# Designing a minibinder for the ribonuclease P protein

A lone tryptophan sits on a β-strand of the ribonuclease P protein component from Katanobacteria, at a site that combines aromatic side chains, an open strand edge and basic helical residues.

Target sequence: MLPKTNRLFSDYDFRQVRRRGRQFGSPFFSLYTFSQPVPGASRFGFVVSAKIDKRATERNRIKRIFRDEVARLLPAIGPGFSSAFWVRGAALGAPPGKVRASIREALQKAGILEKQVASS

Starting minibinder, 72 residues: MEEEEEEELEELRNFFRQIWRIIREENEEDGKDFDFFFFRMRGGGTFEIDIRLNEVKTEEELWEKFLEAWRQ

Folding the sequences together gives this model.
């Protein structure tokens, strides 16, 4: 039973972890990334507000662009990161290639890509 | 086995707490009408969960909805 350790992490470490998380901006999204305490498979979350576009088909299209690009980059993605993309409205009207390039650049700046990834 | 799953769930809950705080800080006025799509890599495949956040008021409610989907 280790409730004290869990409590300390809840009160103090949440503030330190939140402030130590790194944020990377793009016209199309904000990327938030956190190092995992025990390195494991990297995780990705994508947040899309219904306010950006009420049409579920358009929101699903942008989710697919993000998912597919991250999946394409998986061989170069290092372990030990938990990341979230906060999608901005500008992504909905942008060419998919520009969005994909921005995703790659943000992951490179965050240090999540272990190697240079050439566009195929 | 059960201990390994418990450690994974605790780490995931900490990740969800971080996402929840970002959502609240970025969109406090409108912050409850979001689609949250979670994507995690596993061995030879991927694991995905798509959670609608319309009626989630607390981090605990988000976690409970995740657990329901996780255990399906």
């Amino acid at each position: 039973m280790l409730p004290k350790t869990n409590r300390l992490f809840s009160d103090y470490d949440f503030r330190q972890v939140r402030r130590r998380g790194r944020q990377f901006g793009s016209p199309f999204f904000s990327l938030y990334t956190f190092s995992q305490p025990v390195p494991g498979a990297s995780r990705f979350g994508f947040v899309v507000s219904a306010k950006i576009d009420k049409r579920a088909t358009e929101r699903n299209r942008i989710k697919r662009i993000f998912r597919d690009e991250v999946a394409r980059l998986l061989p170069a993605i290092g372990p030990g990161f938990s990341s979230a993309f906060w999608v901005r409205g500008a992504a909905l009207g942008a060419p998919p290639g520009k969005v994909r390039a921005s995703i790659r650049e943000a992951l490179q700046k965050a240090g999540i890509l272990e190697k240079q990834v050439a566009s195929s | 086995m059960e201990e390994e799953e418990e450690e994974e769930l605790e780490e995931l809950r900490n990740f969800f707490r971080q996402i929840w705080r970002i959502i609240r800080e970025e969109n406090e006025e409108d912050g409850k009408d979001f689609d949250f799509f979670f994507f995690r890599m596993r061995g030879g495949g991927t694991f995905e969960i798509d959670i609608r956040l319309n009626e989630v008021k607390t981090e605990e409610e988000l976690w409970e909805k995740f657990l329901e989907a996780w255990r399906q």

The binder's first helix lies against that tryptophan, target W86, while its first strand pairs with the target backbone from F44 to A50. All structures and changes in binding here are computed, not measured. Each mutant is compared with its parent, the best design so far.

## The pairing strand

Should we expect F to M at position 39 to leave binding intact, or change it?

Result: Predicted binding changes greatly for the better. This first-strand residue keeps its backbone hydrogen bond to target F44 and its contact with R67, but trades F46 for V70. Flexible methionine may fit against the target helix more easily than a rigid ring. The mutant becomes the parent.

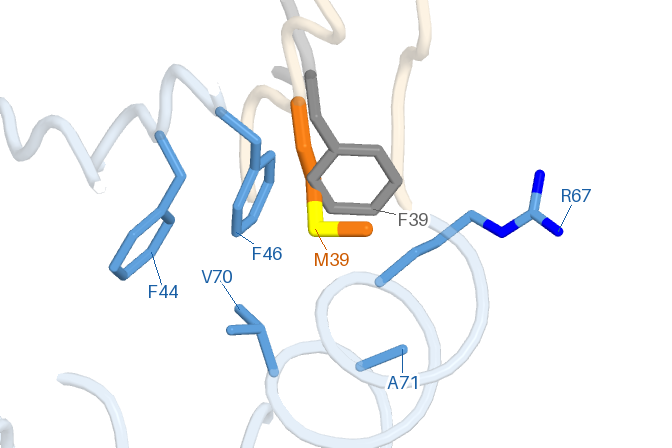
F to M at position 39 beside target F44, F46, R67, V70 and A71, with the old side chain gray, the new orange and target residues blue. Here and below, any dashes link polar atoms that lie close in one sampled model; the text follows the consensus of the predictions, so the two can differ.

Would R to E at position 24, F to L at 37 and M to A at 41 together make the binder better?

Result: Probably, yes. On the strand, L37 preserves the contacts with target F46 and R67, and A41 still reaches target L74. Helix position 24 has no steady partner either way, while binder E29 gains a salt bridge to target K51. No single substitution can take the credit, and all are carried forward.

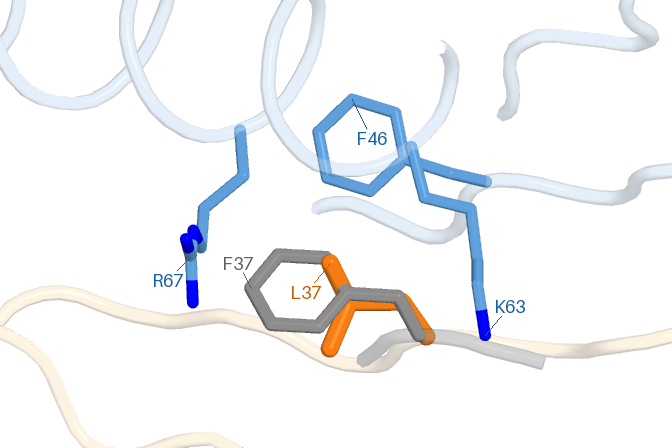
F to L at position 37, with target F46, K63 and R67.

## The first helix and second strand

In which direction does N to R at position 14 push binding?

Result: Upward, in the prediction. Neither side chain makes steady contact with the target from this helix position, so the contacts do not explain the gain. R14 joins the parent.

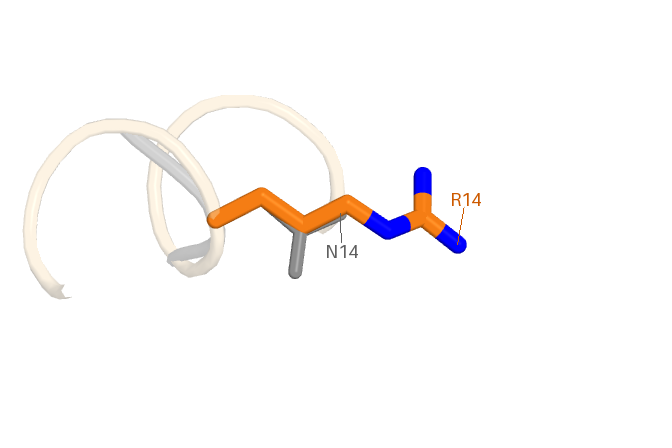
N to R at position 14, with no target residue near enough to draw.

Is the mutant with Q to L at position 18 a stronger binder?

Result: No, it is predicted to be weaker. Glutamine rests against target F34, and leucine adds target F9, F14 and Y32. Nearby helix residues also gain contacts, but binder E29 loses its hold on target K51. Extra hydrophobic contact may come at the expense of fit elsewhere. Q18 stays.

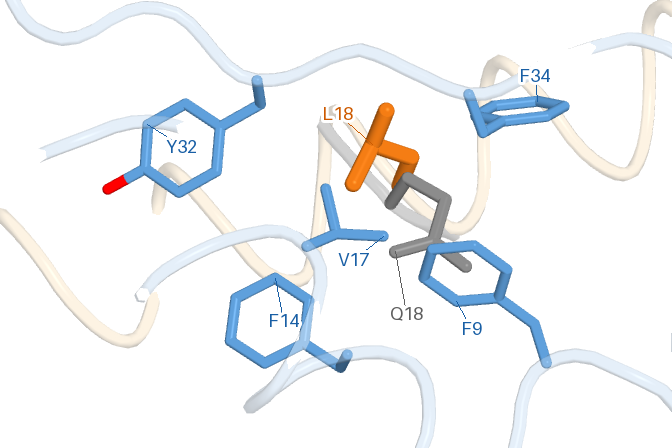
Q to L at position 18, with target F9, F14, V17, Y32 and F34.

Should T to E at position 46 preserve binding, or change it?

Result: The modelled change is for the worse. On the second strand, threonine grazes target A71 and L74, whereas glutamate only brushes L74. A charge is plausibly unwelcome beside these nonpolar residues, and the parent keeps T46.

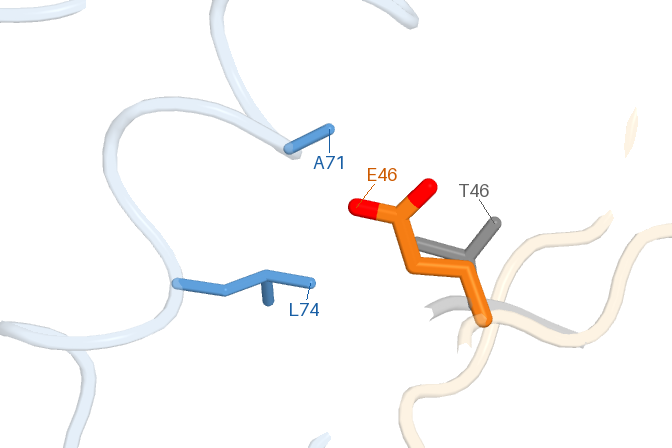
T to E at position 46, with target A71 and L74.

Would I to L at position 22 improve the binder?

Result: Probably not; it looks worse. Isoleucine nestles among target Y32, F34 and W86, but leucine retains only Y32. The side chains are equal in size, so the position of the branch likely matters to this aromatic patch. I22 remains.

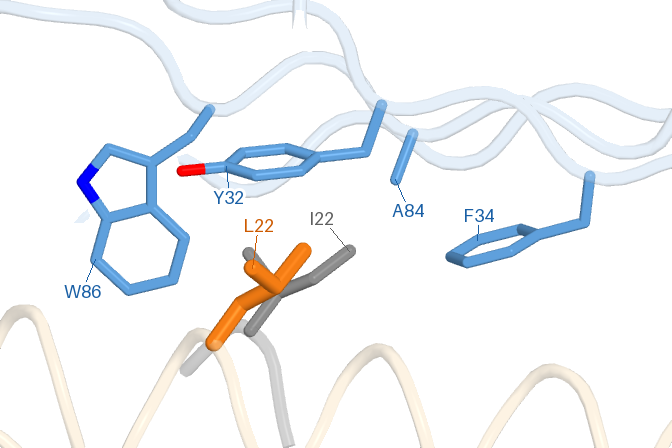
I to L at position 22, with target Y32, F34, A84 and W86.

## Around target K51 and the aromatic patch

Which way does K to E at position 32 move binding?

Result: Downward, by prediction. At the start of the first strand, lysine has no steady partner, while glutamate touches target K51. Opposite charges look attractive, but no salt bridge appears, and the contacts leave the decline unexplained. K32 is retained.

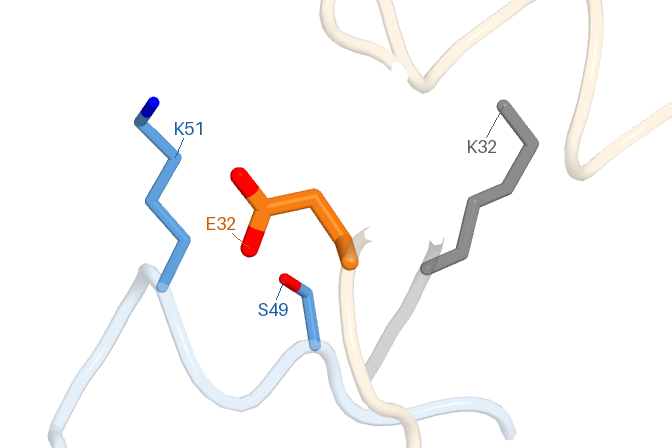
K to E at position 32, with target S49 and K51.

Does D to E at position 33 give a stronger binder?

Result: No, computed binding is weaker. The backbone hydrogen bond to target A50 survives, and the longer side chain now leans on that alanine. Meanwhile, binder E29 loses its salt bridge to target K51, a possible cause of the decline. D33 stays.

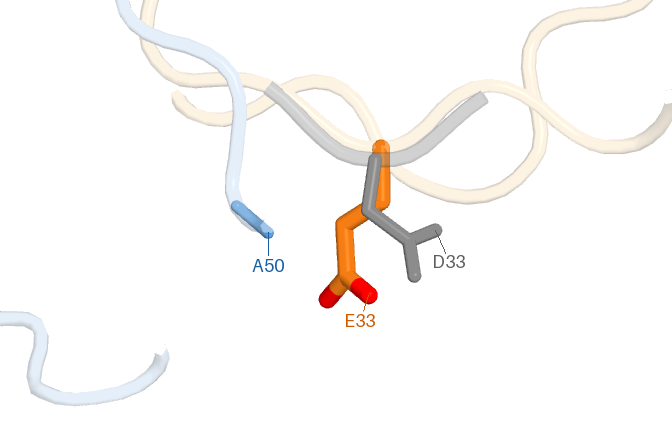
D to E at position 33, with target A50.

Should we expect I to K at position 22 to leave binding intact, or alter it?

Result: We should expect a change for the worse. Like leucine, lysine keeps target Y32 but loses F34 and W86, again suggesting a poorer fit to the rings. A salt bridge gained between binder D35 and target K63 does not rescue the mutant, and the parent stands.

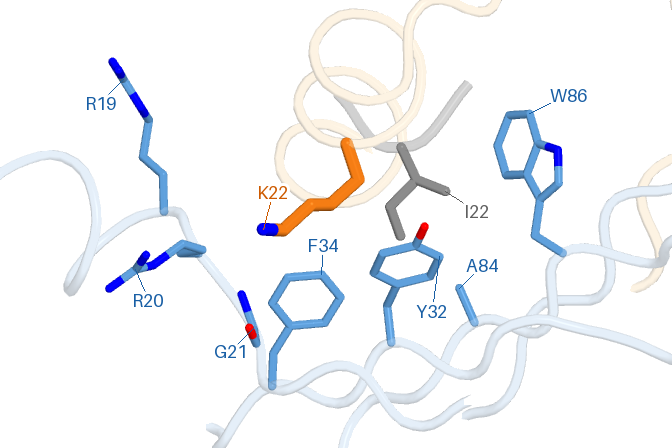
I to K at position 22, with target residues including Y32, F34 and W86.

Would combining I to L at position 22, E to D at 29 and K to E at 32 make the binder better?

Result: Probably not; it looks far worse. L22 again holds only target Y32, and E32 again touches target K51. In the loop, D29 keeps the salt bridge to K51 but loses the packing. The substitutions at 22 and 32 each hurt alone, so their costs may accumulate. None is kept.

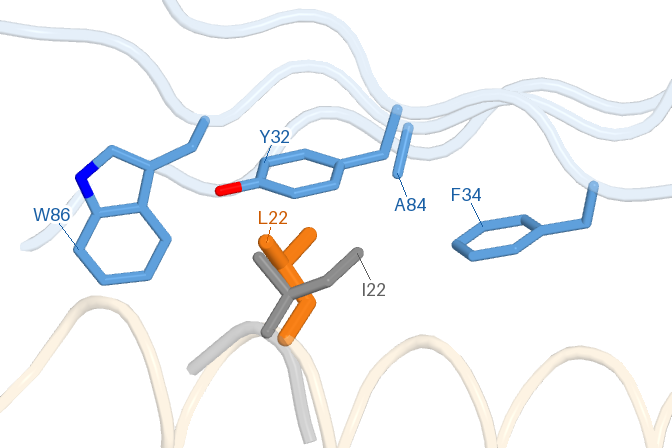
I to L at position 22 in the combined mutant, with target Y32, F34, A84 and W86.

In which direction does E to D at position 29 push binding on its own?

Result: Nowhere; predicted binding stays about level. The shorter acid gives up packing against target K51 yet maintains the salt bridge, suggesting that length matters little here. This also points to the other substitutions as the previous mutant's main burden. The parent keeps E29.

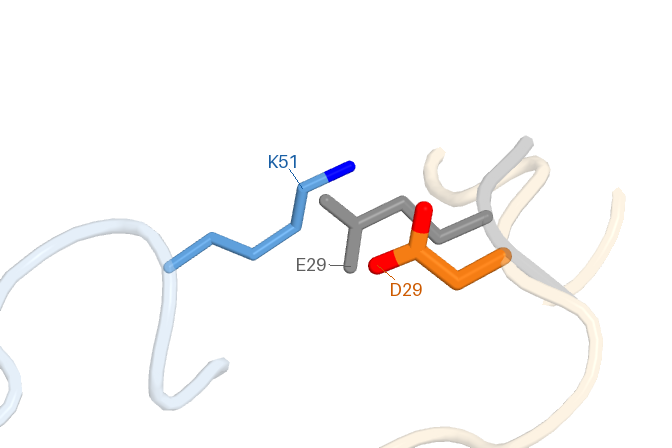
E to D at position 29, with target K51.

## Across the helix and sheet

Is the mutant with I to L at position 22, R to D at 40 and E to D at 48 a stronger binder?

Result: No, it is predicted to be far weaker. It cannot be placed reliably on the target, so its contacts are unknown. In the parent, R40 lies against target R43, and second-strand E48 forms a salt bridge with target R67. Short aspartates might miss these partners and compound the cost of L22, but their separate effects are untested. The parent is unchanged.

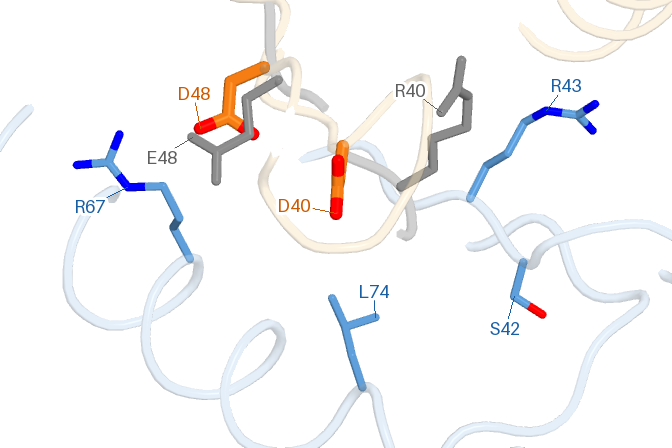
R to D at position 40 and E to D at 48, laid onto the parent's pose, with target S42, R43, R67 and L74.

Should I to V at position 19 leave binding intact, or change it?

Result: Modelled binding is essentially intact. Both side chains only skim target V47 and A84 from the helix, which may be why removing a methyl group matters little. With no clear gain, I19 stays.

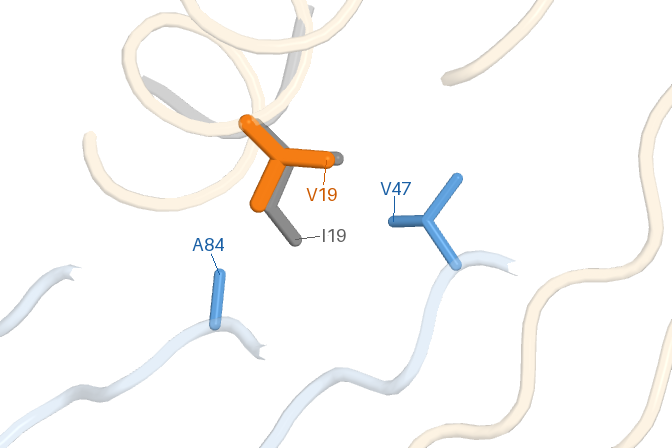
I to V at position 19, with target V47 and A84.

Would L to Y at position 37 make a better binder?

Result: Probably not; it comes out worse. Tyrosine maintains the contacts with target F46 and R67 and adds a hydrogen bond to R67, but binder M39 loses touch with F46. The bulky ring may disturb its strand neighbor more than the new bond helps. L37 remains.

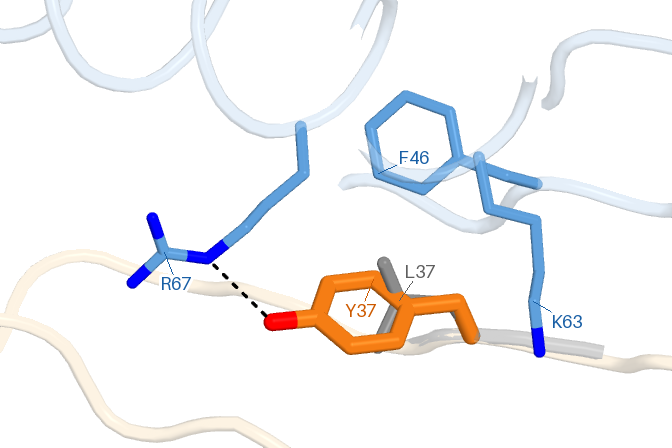
L to Y at position 37, with target F46, K63 and R67.

Which way does R to E at position 21 shift binding?

Result: Neither way, as far as the prediction shows. Arginine on this helix only brushes target D11, while glutamate rests against target R19. Neither forms a salt bridge, which may explain the indifference to charge. R21 is retained.

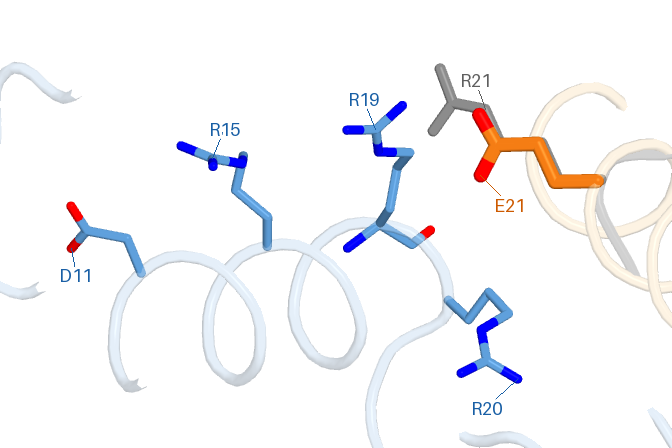
R to E at position 21, with target D11, R15, R19 and R20.

Does F to H at position 15 produce a stronger binder?

Result: No, it is expected to be much weaker. Phenylalanine reaches from the helix to target F44, S82 and S83, whereas the mutant has no trustworthy placement from which to read contacts. The smaller, more polar ring probably fails to replace a hydrophobic anchor. F15 stays.

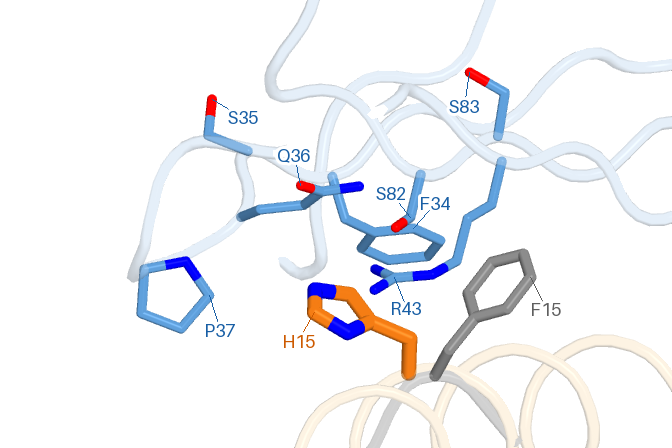
F to H at position 15, laid onto the parent's pose, with target residues including F34, R43, S82 and S83.

## The whole interface

The best design is the mutant that introduced R14, predicted to bind far better than the start. It carries N to R at position 14, R to E at 24, F to L at 37, F to M at 39 and M to A at 41.

Final sequence: MEEEEEEELEELRRFFRQIWRIIEEENEEDGKDFDFLFMRARGGGTFEIDIRLNEVKTEEELWEKFLEAWRQ

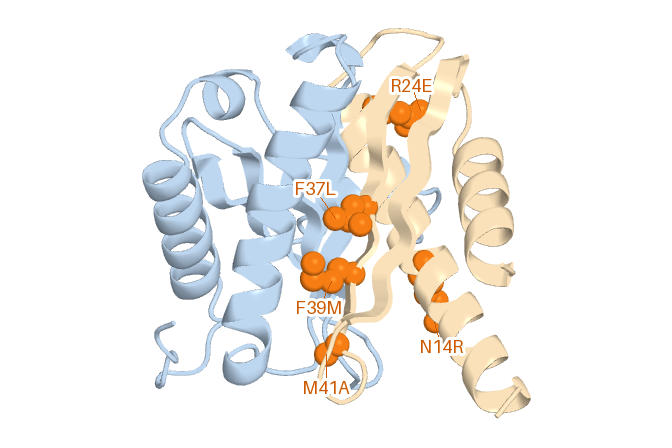
The final complex, with the target pale blue, the binder pale orange and side chains that differ from the start as orange spheres.

The predictions favor a strand whose positions 33, 35, 37 and 39 hydrogen-bond to the backbone of target A50, V48, F46 and F44. Flexible, nonpolar methionine suits position 39, and leucine is preferred to tyrosine at 37. On the helix, they favor phenylalanine at 15, glutamine over leucine at 18, and β-branched isoleucine at 22 against target Y32, F34 and W86.

Around this core, binder acids meet target bases: E25 with R20, E29 with K51, D35 with R59, E48 with R67 and D50 with K63. Aspartate serves about as well at 29, as do valine at 19 and glutamate at 21.

Acids do not help everywhere, however, and the predictions disfavor glutamate at 32, 33 and 46. They also argue against histidine at 15, leucine or lysine at 22, and new contacts that come at the cost of the salt bridge to target K51.